# Changing a nanobody against a Clostridioides difficile helix-turn-helix protein

The target, a helix-turn-helix domain-containing protein from Clostridioides difficile: MATFGERFKFLRTEMNLTQDELVEKFNKVYLTSFNKSTISQYENNKRKPEINILENWADFFDVSIDYLLGRTLVRNHITTDEISKIIKSYESLPKEAQEHINSYIEFLVDRYKK

The starting nanobody: QVQLQESGGGLVQAGGSLRLSCAASGSPLSRYVNGWYRQAPGKLRELVAAITKRGRTTYADSVKGRFTISRDNAKNTVYLQMNSLKAEDTAVYYCNANNVLTPRDEEYWGQGTQVTVSS

Predicted starting complex, target first:
């Protein structure tokens, strides 16, 4: 599980941006006036943004808030009608059937591993 | 390459309303932060309103409560609804598309449309 600071730094370095460059791009979009020190505090887990600013950072990086907070490895929650139908069908099954599906998914993931 | 075409500008009385449109071609607008900027004679170009890829909106203090930015992805068009217009809103308005997640050079501008607010 990643910390907020670790995930924040990862996203910035993935973009090949310095802390100054990152904050300049963010300020332009959201009409804010943060500085490099703010970014450093985020990356070192010394400060977390308030909710509205956190939402803007997730929006800026094009990731979910859960990903940015280090709660998941999945960058975005993609919801389609097909995925919704699969979830609904899965939830309607007894636990034994669910366990078989989970095992089969693990098997397929392993089989198509690079 | 994104091509942007503004329309809807013109002359309007103070207190009136206009809706600006910016039609895009070449790429879906939803991949960009879309903005409306304005520039009055002798002044720097300023951001008026922005809408992000996920639909979050930002407004300059001078237009909050009077202007509304929106995007119609099916028509690949971004709009600026301008209500309660004031003389100080007189400017050339520019549509902008910016891919903030890539290096510089992924910013596109329309040619601008004149908005004139008379007393």
């Amino acid at each position: 599980m990643a910390t907020f600071g670790e995930r924040f730094k990862f996203l910035r370095t993935e973009m090949n941006l310095t802390q100054d460059e990152l904050v300049e791009k963010f300020n332009k979009v959201y009409l804010t006036s943060f500085n490099k020190s703010t970014i450093s505090q985020y990356e070192n887990n010394k400060r977390k943004p308030e909710i509205n600013i956190l939402e803007n950072w997730a929006d800026f990086f094009d990731v979910s808030i859960d990903y940015l907070l280090g709660r998941t490895l999945v960058r975005n929650h993609i919801t389609t009608d097909e995925i919704s139908k699969i979830i609904k069908s899965y939830e309607s099954l007894p636990k034994e059937a669910q366990e078989h599906i989970n095992s089969y998914i693990e098997f397929l993931v392993d089989r198509y591993k690079k | 390459q994104v091509q942007l075409q503004e329309s809807g500008g013109g002359l309007v009385q103070a207190g009136g309303s206009l809706r600006l449109s910016c039609a895009a071609s070449g790429s879906p607008l939803s991949r960009y932060v879309n903005g409306w900027y304005r520039q009055a004679p002798g002044k720097l170009r300023e951001l008026v309103a922005a809408i992000t890829k996920r639909g979050r909106t930002t407004y300059a203090d001078s237009v909050k409560g009077r202007f509304t930015i929106s995007r119609d992805n099916a028509k690949n068009t971004v709009y600026l609804q301008m209500n309660s217009l004031k003389a100080e809103d007189t400017a050339v308005y520019y549509c902008n598309a910016n891919n903030v997640l890539t290096p510089r050079d992924e910013e596109y501008w329309g040619q601008g449309t004149q908005v004139t607010v008379s007393s």

The site lay on the target's helices and adjoining loops, with a hydrophobic patch (Val29, Tyr30, Leu31, Phe60) flanked by acidic residues (Glu55, Asp59, Asp62) and lysines (Lys25, Lys28). The nanobody met it mainly through its CDR2 and CDR3 loops. Numbering runs sequentially along each chain, without any antibody scheme.

Nothing was measured in a laboratory: every structure and effect here was computed. Each mutant was compared with the parent sequence, meaning the best nanobody up to that point.

## R56Y and Y59R

In CDR2, Arg56 formed a salt bridge with the target's Glu55, hydrogen-bonded to Asn56 and rested on Asp59, while Tyr59 grazed the target's Leu31. With R56Y and Y59R, the modelled complex seemed more loosely bound. The mutant could not be placed reliably. Losing a positive charge beside acidic residues was a plausible cause, though Y59R may have contributed.

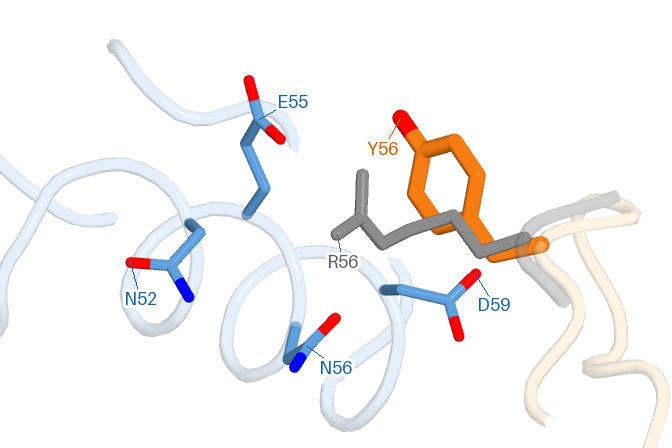
R56Y beside the target's Glu55, Asn56 and Asp59, with the old side chain gray, the new one orange and target residues blue. Throughout, dashed lines are the polar contacts of just the one model drawn; the text goes by what most predictions agree on, which may be fewer bonds.

## V100Y and L101T

In CDR3, Val100 lay against the target's Phe60, and Leu101 against its Met15 and Phe61. In terms of predicted binding, V100Y with L101T was a step backward. No dependable arrangement emerged. Tyrosine may have been too bulky, or threonine may have weakened the neighbouring packing.

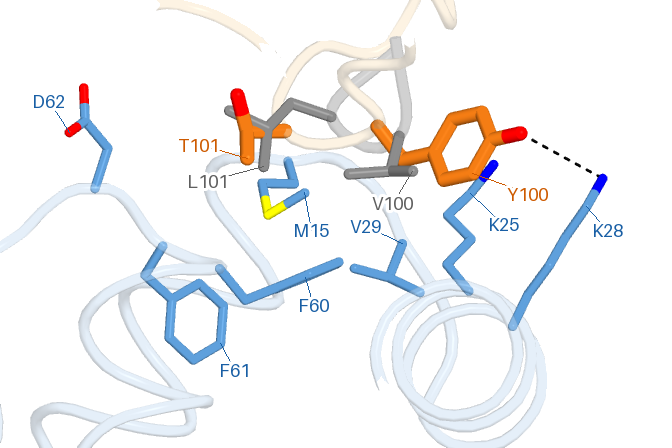
V100Y and L101T near the target's Met15, Phe60 and Phe61.

## R54V, L101F and E107Y

Arg54 in CDR2 touched the target's Asp59, Asp62 and Val63, forming a salt bridge with Asp62 and hydrogen bonds to Asn76 and the Val63 backbone. The binder's Leu101 met Met15 and Phe61, and its Glu107 brushed Lys28. From what the model said, R54V, L101F and E107Y likely diminished binding greatly. The pose was uncertain. Valine could supply none of arginine's polar interactions, but three changes shared the blame.

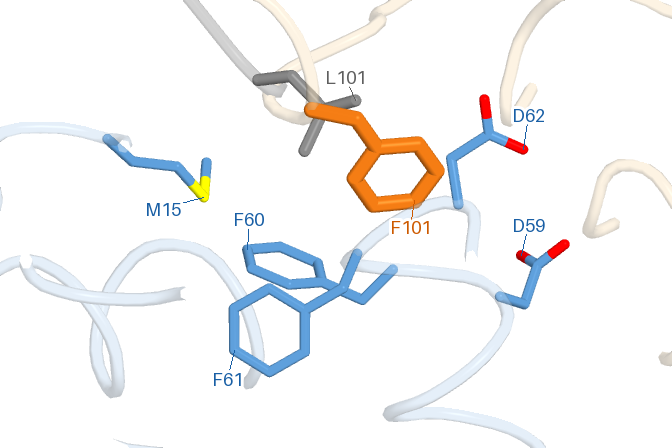
L101F near the target's Met15, Phe60 and Phe61.

## R54T

This mutant changed only Arg54, the partner of the target's Asp62. With R54T, predicted binding got worse, and no trustworthy pose was found. Short, neutral threonine probably lacked both the reach and the charge to engage the target's aspartates.

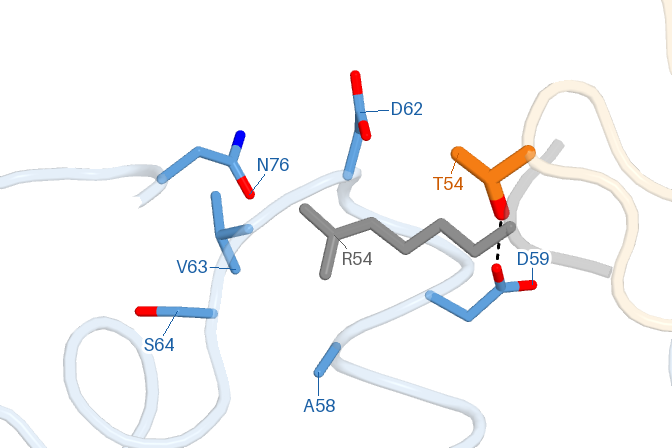
R54T near the target's Asp59, Asp62, Val63 and Asn76.

## V33W and R54H

Val33 in CDR1 sat against the target's Val29, and Arg54 held its Asp62. Together, V33W and R54H decreased the nanobody's predicted affinity, leaving its placement unresolved. Tryptophan may have crowded Val29, while histidine, mostly uncharged at neutral pH, would be a poor substitute in a salt bridge.

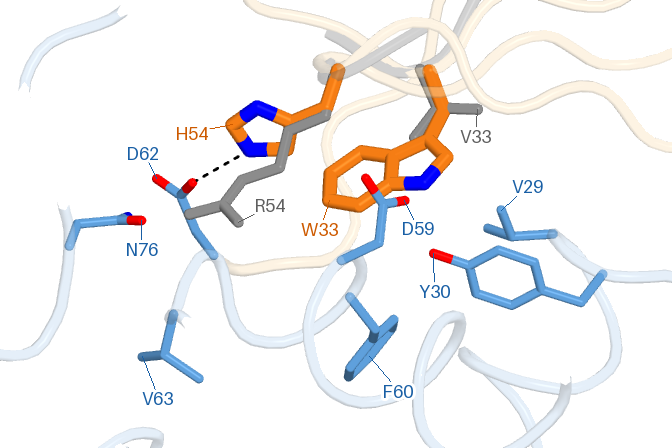
R54H and V33W with the target's Val29, Tyr30, Asp59 and Asp62.

## N98Y

Asn98 in CDR3 had no lasting contact with the target. With N98Y, the modelled complex seemed more tightly bound, and this mutant became the parent sequence. Tyr98 hydrogen-bonded to the target's Lys25 and lay against Lys28 and Val29, while the binder's Asp105 gained a salt bridge with Lys25. Tyrosine probably suited this spot because its ring could cover valine and the lysines' hydrocarbon stems while its hydroxyl stayed available for polar partners.

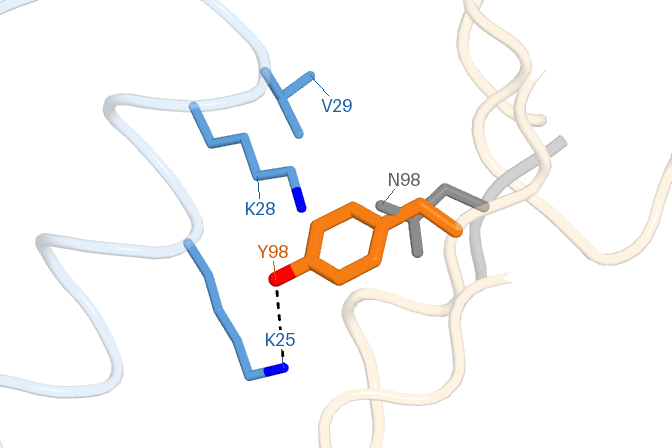
N98Y beside the target's Lys25, Lys28 and Val29.

## A50V and R56Y

Ala50 in CDR2 just reached the target's Val29, and Arg56 still engaged its Glu55, Asn56 and Asp59. For predicted binding, A50V with R56Y was a large step backward, with no reliable pose. Tyrosine at 56 had now appeared in two losses, suggesting a poor match to this acidic surface, although it was never tested alone.

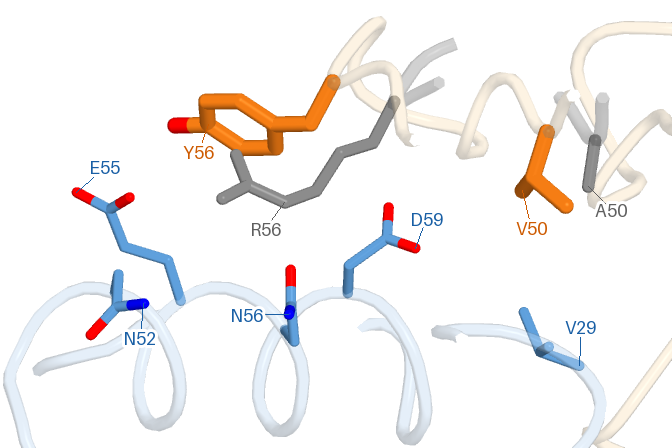
R56Y and A50V with the target's Val29, Glu55, Asn56 and Asp59.

## K53S, Y98E and N99D

The binder's Lys53 formed a salt bridge with the target's Asp62, Tyr98 contacted Lys25, Lys28 and Val29, and Asn99 skimmed Lys25. According to the model, K53S, Y98E and N99D likely diminished binding. Ser53 and Asp99 made no persistent contacts, and Glu98 made only a salt bridge with the target's Lys28. That charge pair perhaps could not repay the loss of the ring's packing.

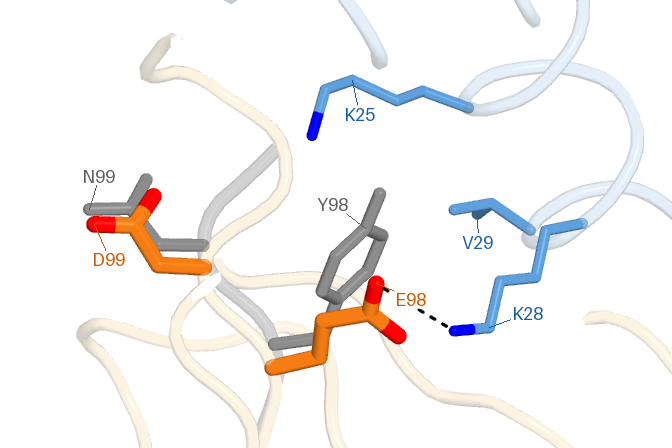
Y98E and N99D near the target's Lys25, Lys28 and Val29.

## T52K, R54S and D105Y

Thr52 in CDR2 rested on the target's Tyr30 and Asp59, hydrogen-bonding to the latter. The binder's Arg54 and Asp105 formed salt bridges with Asp62 and Lys25, respectively. With T52K, R54S and D105Y, predicted binding got much worse, and no convincing pose remained. Removing both charge pairs while putting a long side chain at 52 probably disrupted too much at once.

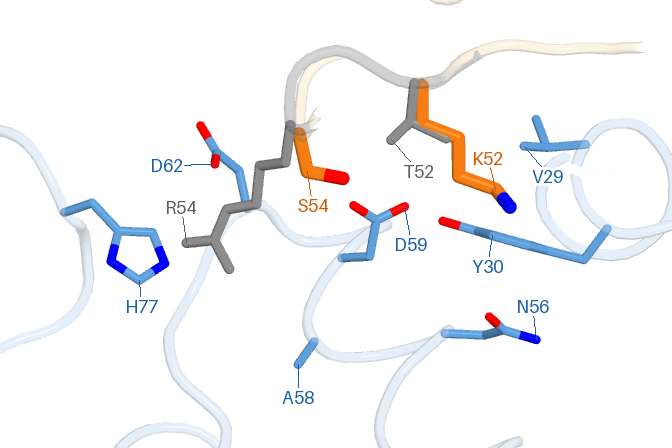
R54S and T52K, laid onto the parent sequence's pose, near the target's Tyr30, Asp59 and Asp62.

## A50S and T52V

Ala50 lightly touched the target's Val29, and Thr52 hydrogen-bonded to its Asp59. A50S and T52V decreased predicted affinity. Val52 kept the packing on Tyr30 and Asp59 but, lacking a hydroxyl, lost the hydrogen bond. Ser50 bonded to the target's Val29 backbone, while the binder's Thr58 stopped doing so, and its Arg56 gained a salt bridge with Asp59. The threonine hydroxyl may have mattered, though neither change was isolated.

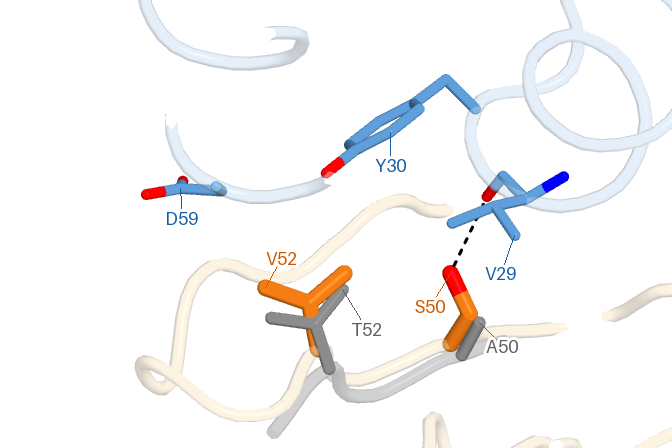
T52V and A50S beside the target's Val29, Tyr30 and Asp59.

## R54K and L101A

Arg54 engaged the target's Asp62 and Val63, whereas Leu101 now only skimmed its Met15 and Phe60. With R54K and L101A, the modelled complex seemed about as tightly bound, so the parent sequence stayed. Lys54 preserved the Asp62 salt bridge and the Val63 backbone bond, and also touched Asp59. Ala101 grazed Met15. A long cation apparently sufficed at 54, and leucine had little contact to lose.

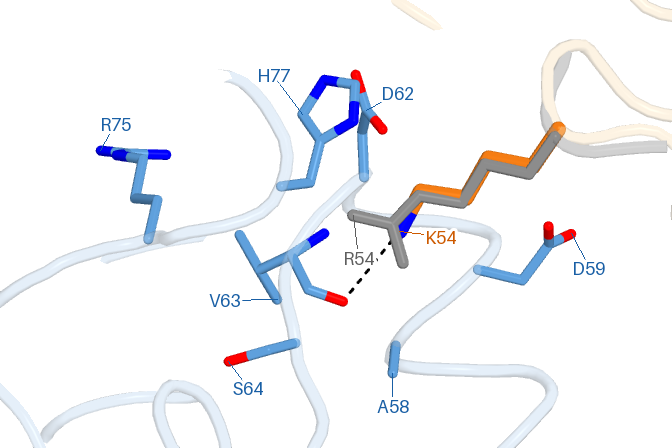
R54K near the target's Asp59, Asp62 and Val63.

## V33M, T102N and D105E

The binder's Val33 touched the target's Val29, Thr102 hydrogen-bonded through its backbone to Lys25, and Asp105 paired with the same lysine. In predicted binding, V33M, T102N and D105E fell behind the parent sequence. Met33 and Glu105 retained their predecessors' contacts, but Asn102 hardly reached Lys25, and the binder's Thr58 lost its bond to the Val29 backbone. Added packing from Arg54 and Val100 apparently did not compensate.

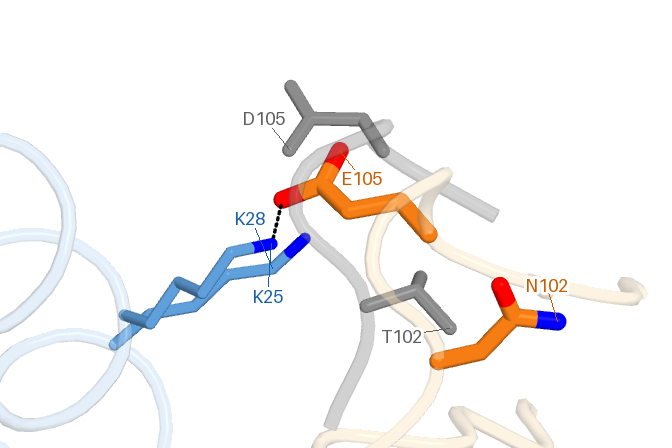
D105E and T102N near the target's Lys25 and Lys28.

## R56K

Arg56 formed a salt bridge with the target's Glu55 and contacted Asn56 and Asp59. By the model's account, R56K likely had little effect on binding, and it was not kept. Lys56 retained the Asn56 hydrogen bond and Asp59 packing, and the binder's Arg54 gained contact with Asp59. The Glu55 salt bridge disappeared, so it seemed dispensable when a long, positive side chain remained.

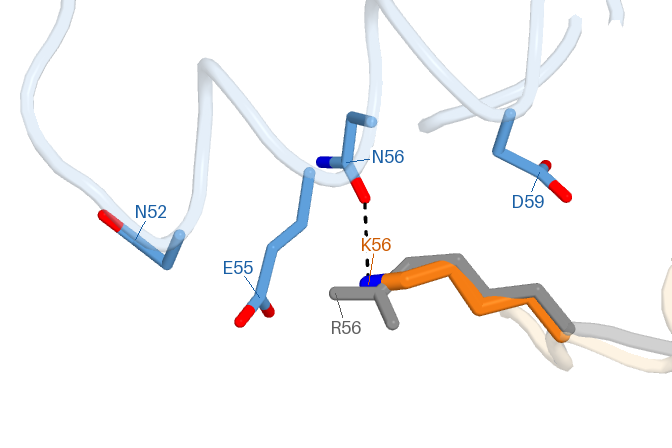
R56K beside the target's Glu55, Asn56 and Asp59.

## R56K, T58I and V100T

The binder's Arg56 contacted the target's Glu55, Asn56 and Asp59, and its Val100 touched Phe60. Thr58 in CDR2 lay on the target's Tyr30 and Leu31 and hydrogen-bonded to the Val29 backbone. With R56K, T58I and V100T, predicted binding got better, and all three were carried forward.

Lys56 behaved as before, Thr100 still touched Phe60, and Ile58 kept the packing without the hydrogen bond. Since R56K alone was neutral, the gain probably involved one or both other changes. Isoleucine's larger hydrophobic surface plausibly suited Tyr30 and Leu31.

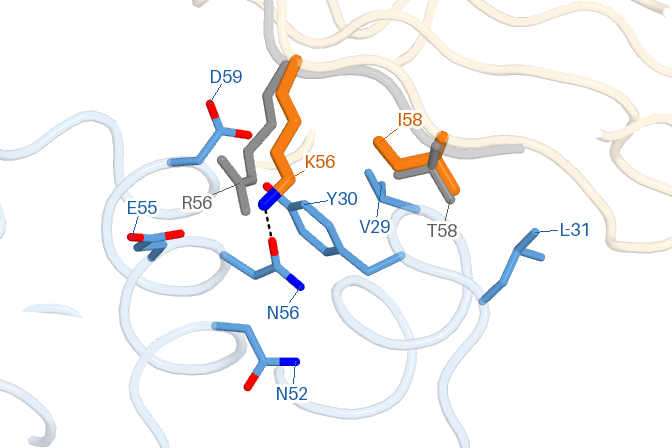
R56K and T58I with the target's Tyr30, Leu31, Asn56 and Asp59.

## Y59H

The binder's Tyr59 only brushed the target's Leu31. Y59H left predicted affinity essentially unaltered and was not retained. His59 made the same faint contact, consistent with a position at the margin of the interface.

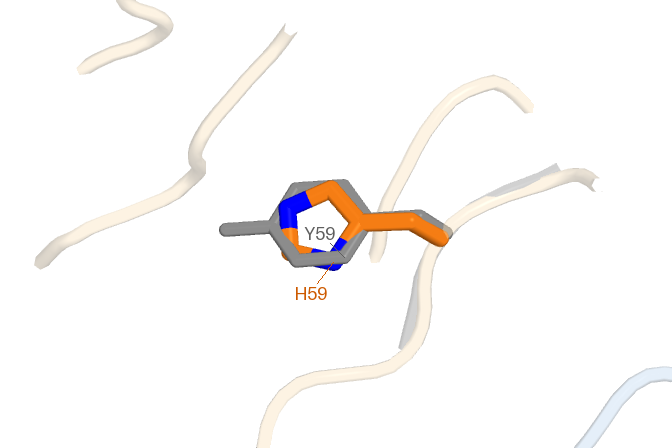
Y59H, with no target residue close enough to be drawn.

## K53E and R104G

Lys53 in CDR2 now just grazed the target's Asp62, as Arg104 in CDR3 did its Lys25. With K53E and R104G, the modelled complex seemed more tightly bound, and both entered the parent sequence.

Glu53 made no lasting contact, but the Gly104 backbone hydrogen-bonded to the target's Lys25, which the binder's Tyr98 now also pressed against. Arg54 moved its salt bridge from the target's Asp62 to Asp59 and traded its Val63 and Asn76 hydrogen bonds for one to the Asp59 backbone. Glycine may have relieved repulsion near Lys25 and let the loop approach, but the two changes were not separated.

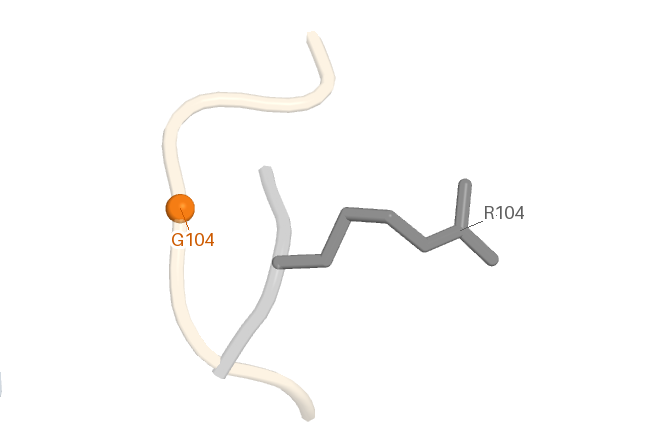
R104G, with no target residue near enough to be drawn.

## I58T, N99D and T100I

The binder's Ile58 covered the target's Tyr30 and Leu31, the Asn99 backbone bonded to Lys25, and Thr100 touched Phe60. In terms of predicted binding, I58T, N99D and T100I were a step backward. Thr58 and Ile100 kept the same partners, and Lys56 gained packing on the target's Asn56, but Asp99 lost the hydrogen bond. That loss, or the smaller hydrophobic surface at 58, could explain the decline.

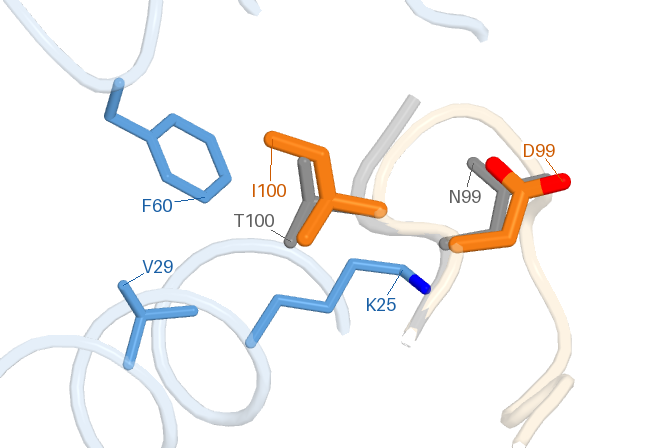
T100I and N99D near the target's Lys25, Val29 and Phe60.

## R54K and L101M

Arg54 formed a salt bridge and a hydrogen bond with the target's Asp59 and touched Asp62, while Leu101 grazed Met15. The model suggested that R54K and L101M likely made little difference to binding, so neither was kept. Lys54 paired with Asp62 instead, and Met101 settled against Met15. Either aspartate seemed an acceptable partner for a cation at 54.

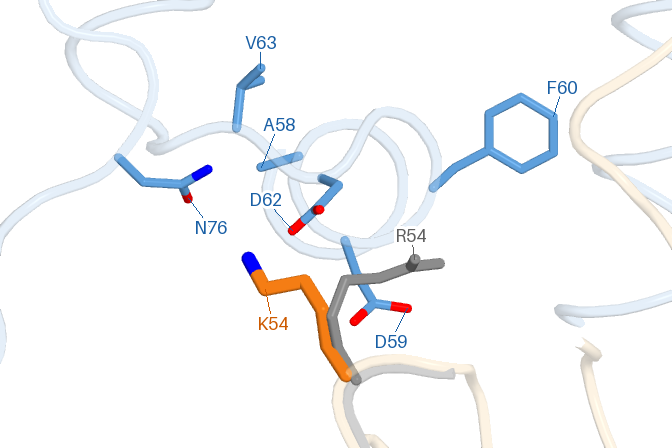
R54K near the target's Asp59 and Asp62.

## The final nanobody

The best design carried K53E, R56K, T58I, N98Y, V100T and R104G. It had a confidently modelled interface and was predicted to bind far better than the starting nanobody.

Its sequence: QVQLQESGGGLVQAGGSLRLSCAASGSPLSRYVNGWYRQAPGKLRELVAAITERGKTIYADSVKGRFTISRDNAKNTVYLQMNSLKAEDTAVYYCNAYNTLTPGDEEYWGQGTQVTVSS

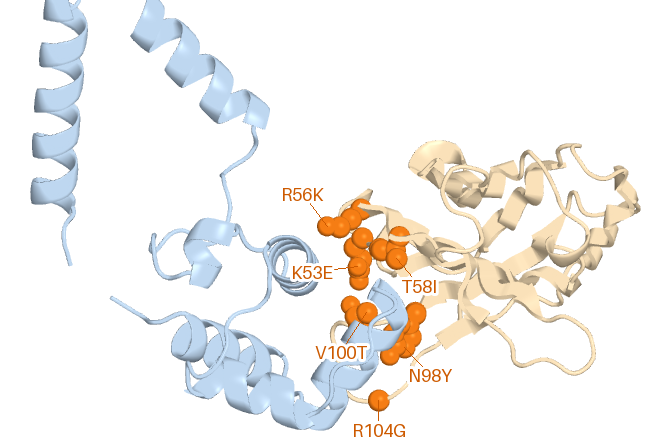
The whole final complex, with the target pale blue, the nanobody pale orange and side chains that differ from the start as orange spheres.

## What this target wants from a binder

On the acidic side, the predictions favored long, positive side chains at binder positions 54 and 56, facing the target's Asn56, Asp59 and Asp62. Arginine or lysine served at either. Threonine at 52 supplied both packing on Tyr30 and a hydrogen bond to Asp59.

Over the hydrophobic patch, the favored design placed Val33 against the target's Val29, framework Leu47 against Leu31, Ile58 against Tyr30 and Leu31, and a compact Thr100 against Phe60.

On the basic side, the clearest single gain came from tyrosine at 98, spanning the target's Lys25, Lys28 and Val29. The binder's backbone at 99, 102 and glycine 104 hydrogen-bonded to Lys25, while Pro103 lay on Asn16 and Leu17, and Glu107 paired with Lys28. Histidine at 59 and alanine or methionine at 101 were tolerated.

The predictions argued against short, neutral residues at 54. Less certainly, because these changes came with others, they disfavored aromatics at 33, 56 and 100, replacing Thr52, and acidic residues at 98 or 99, even with the target's lysines nearby.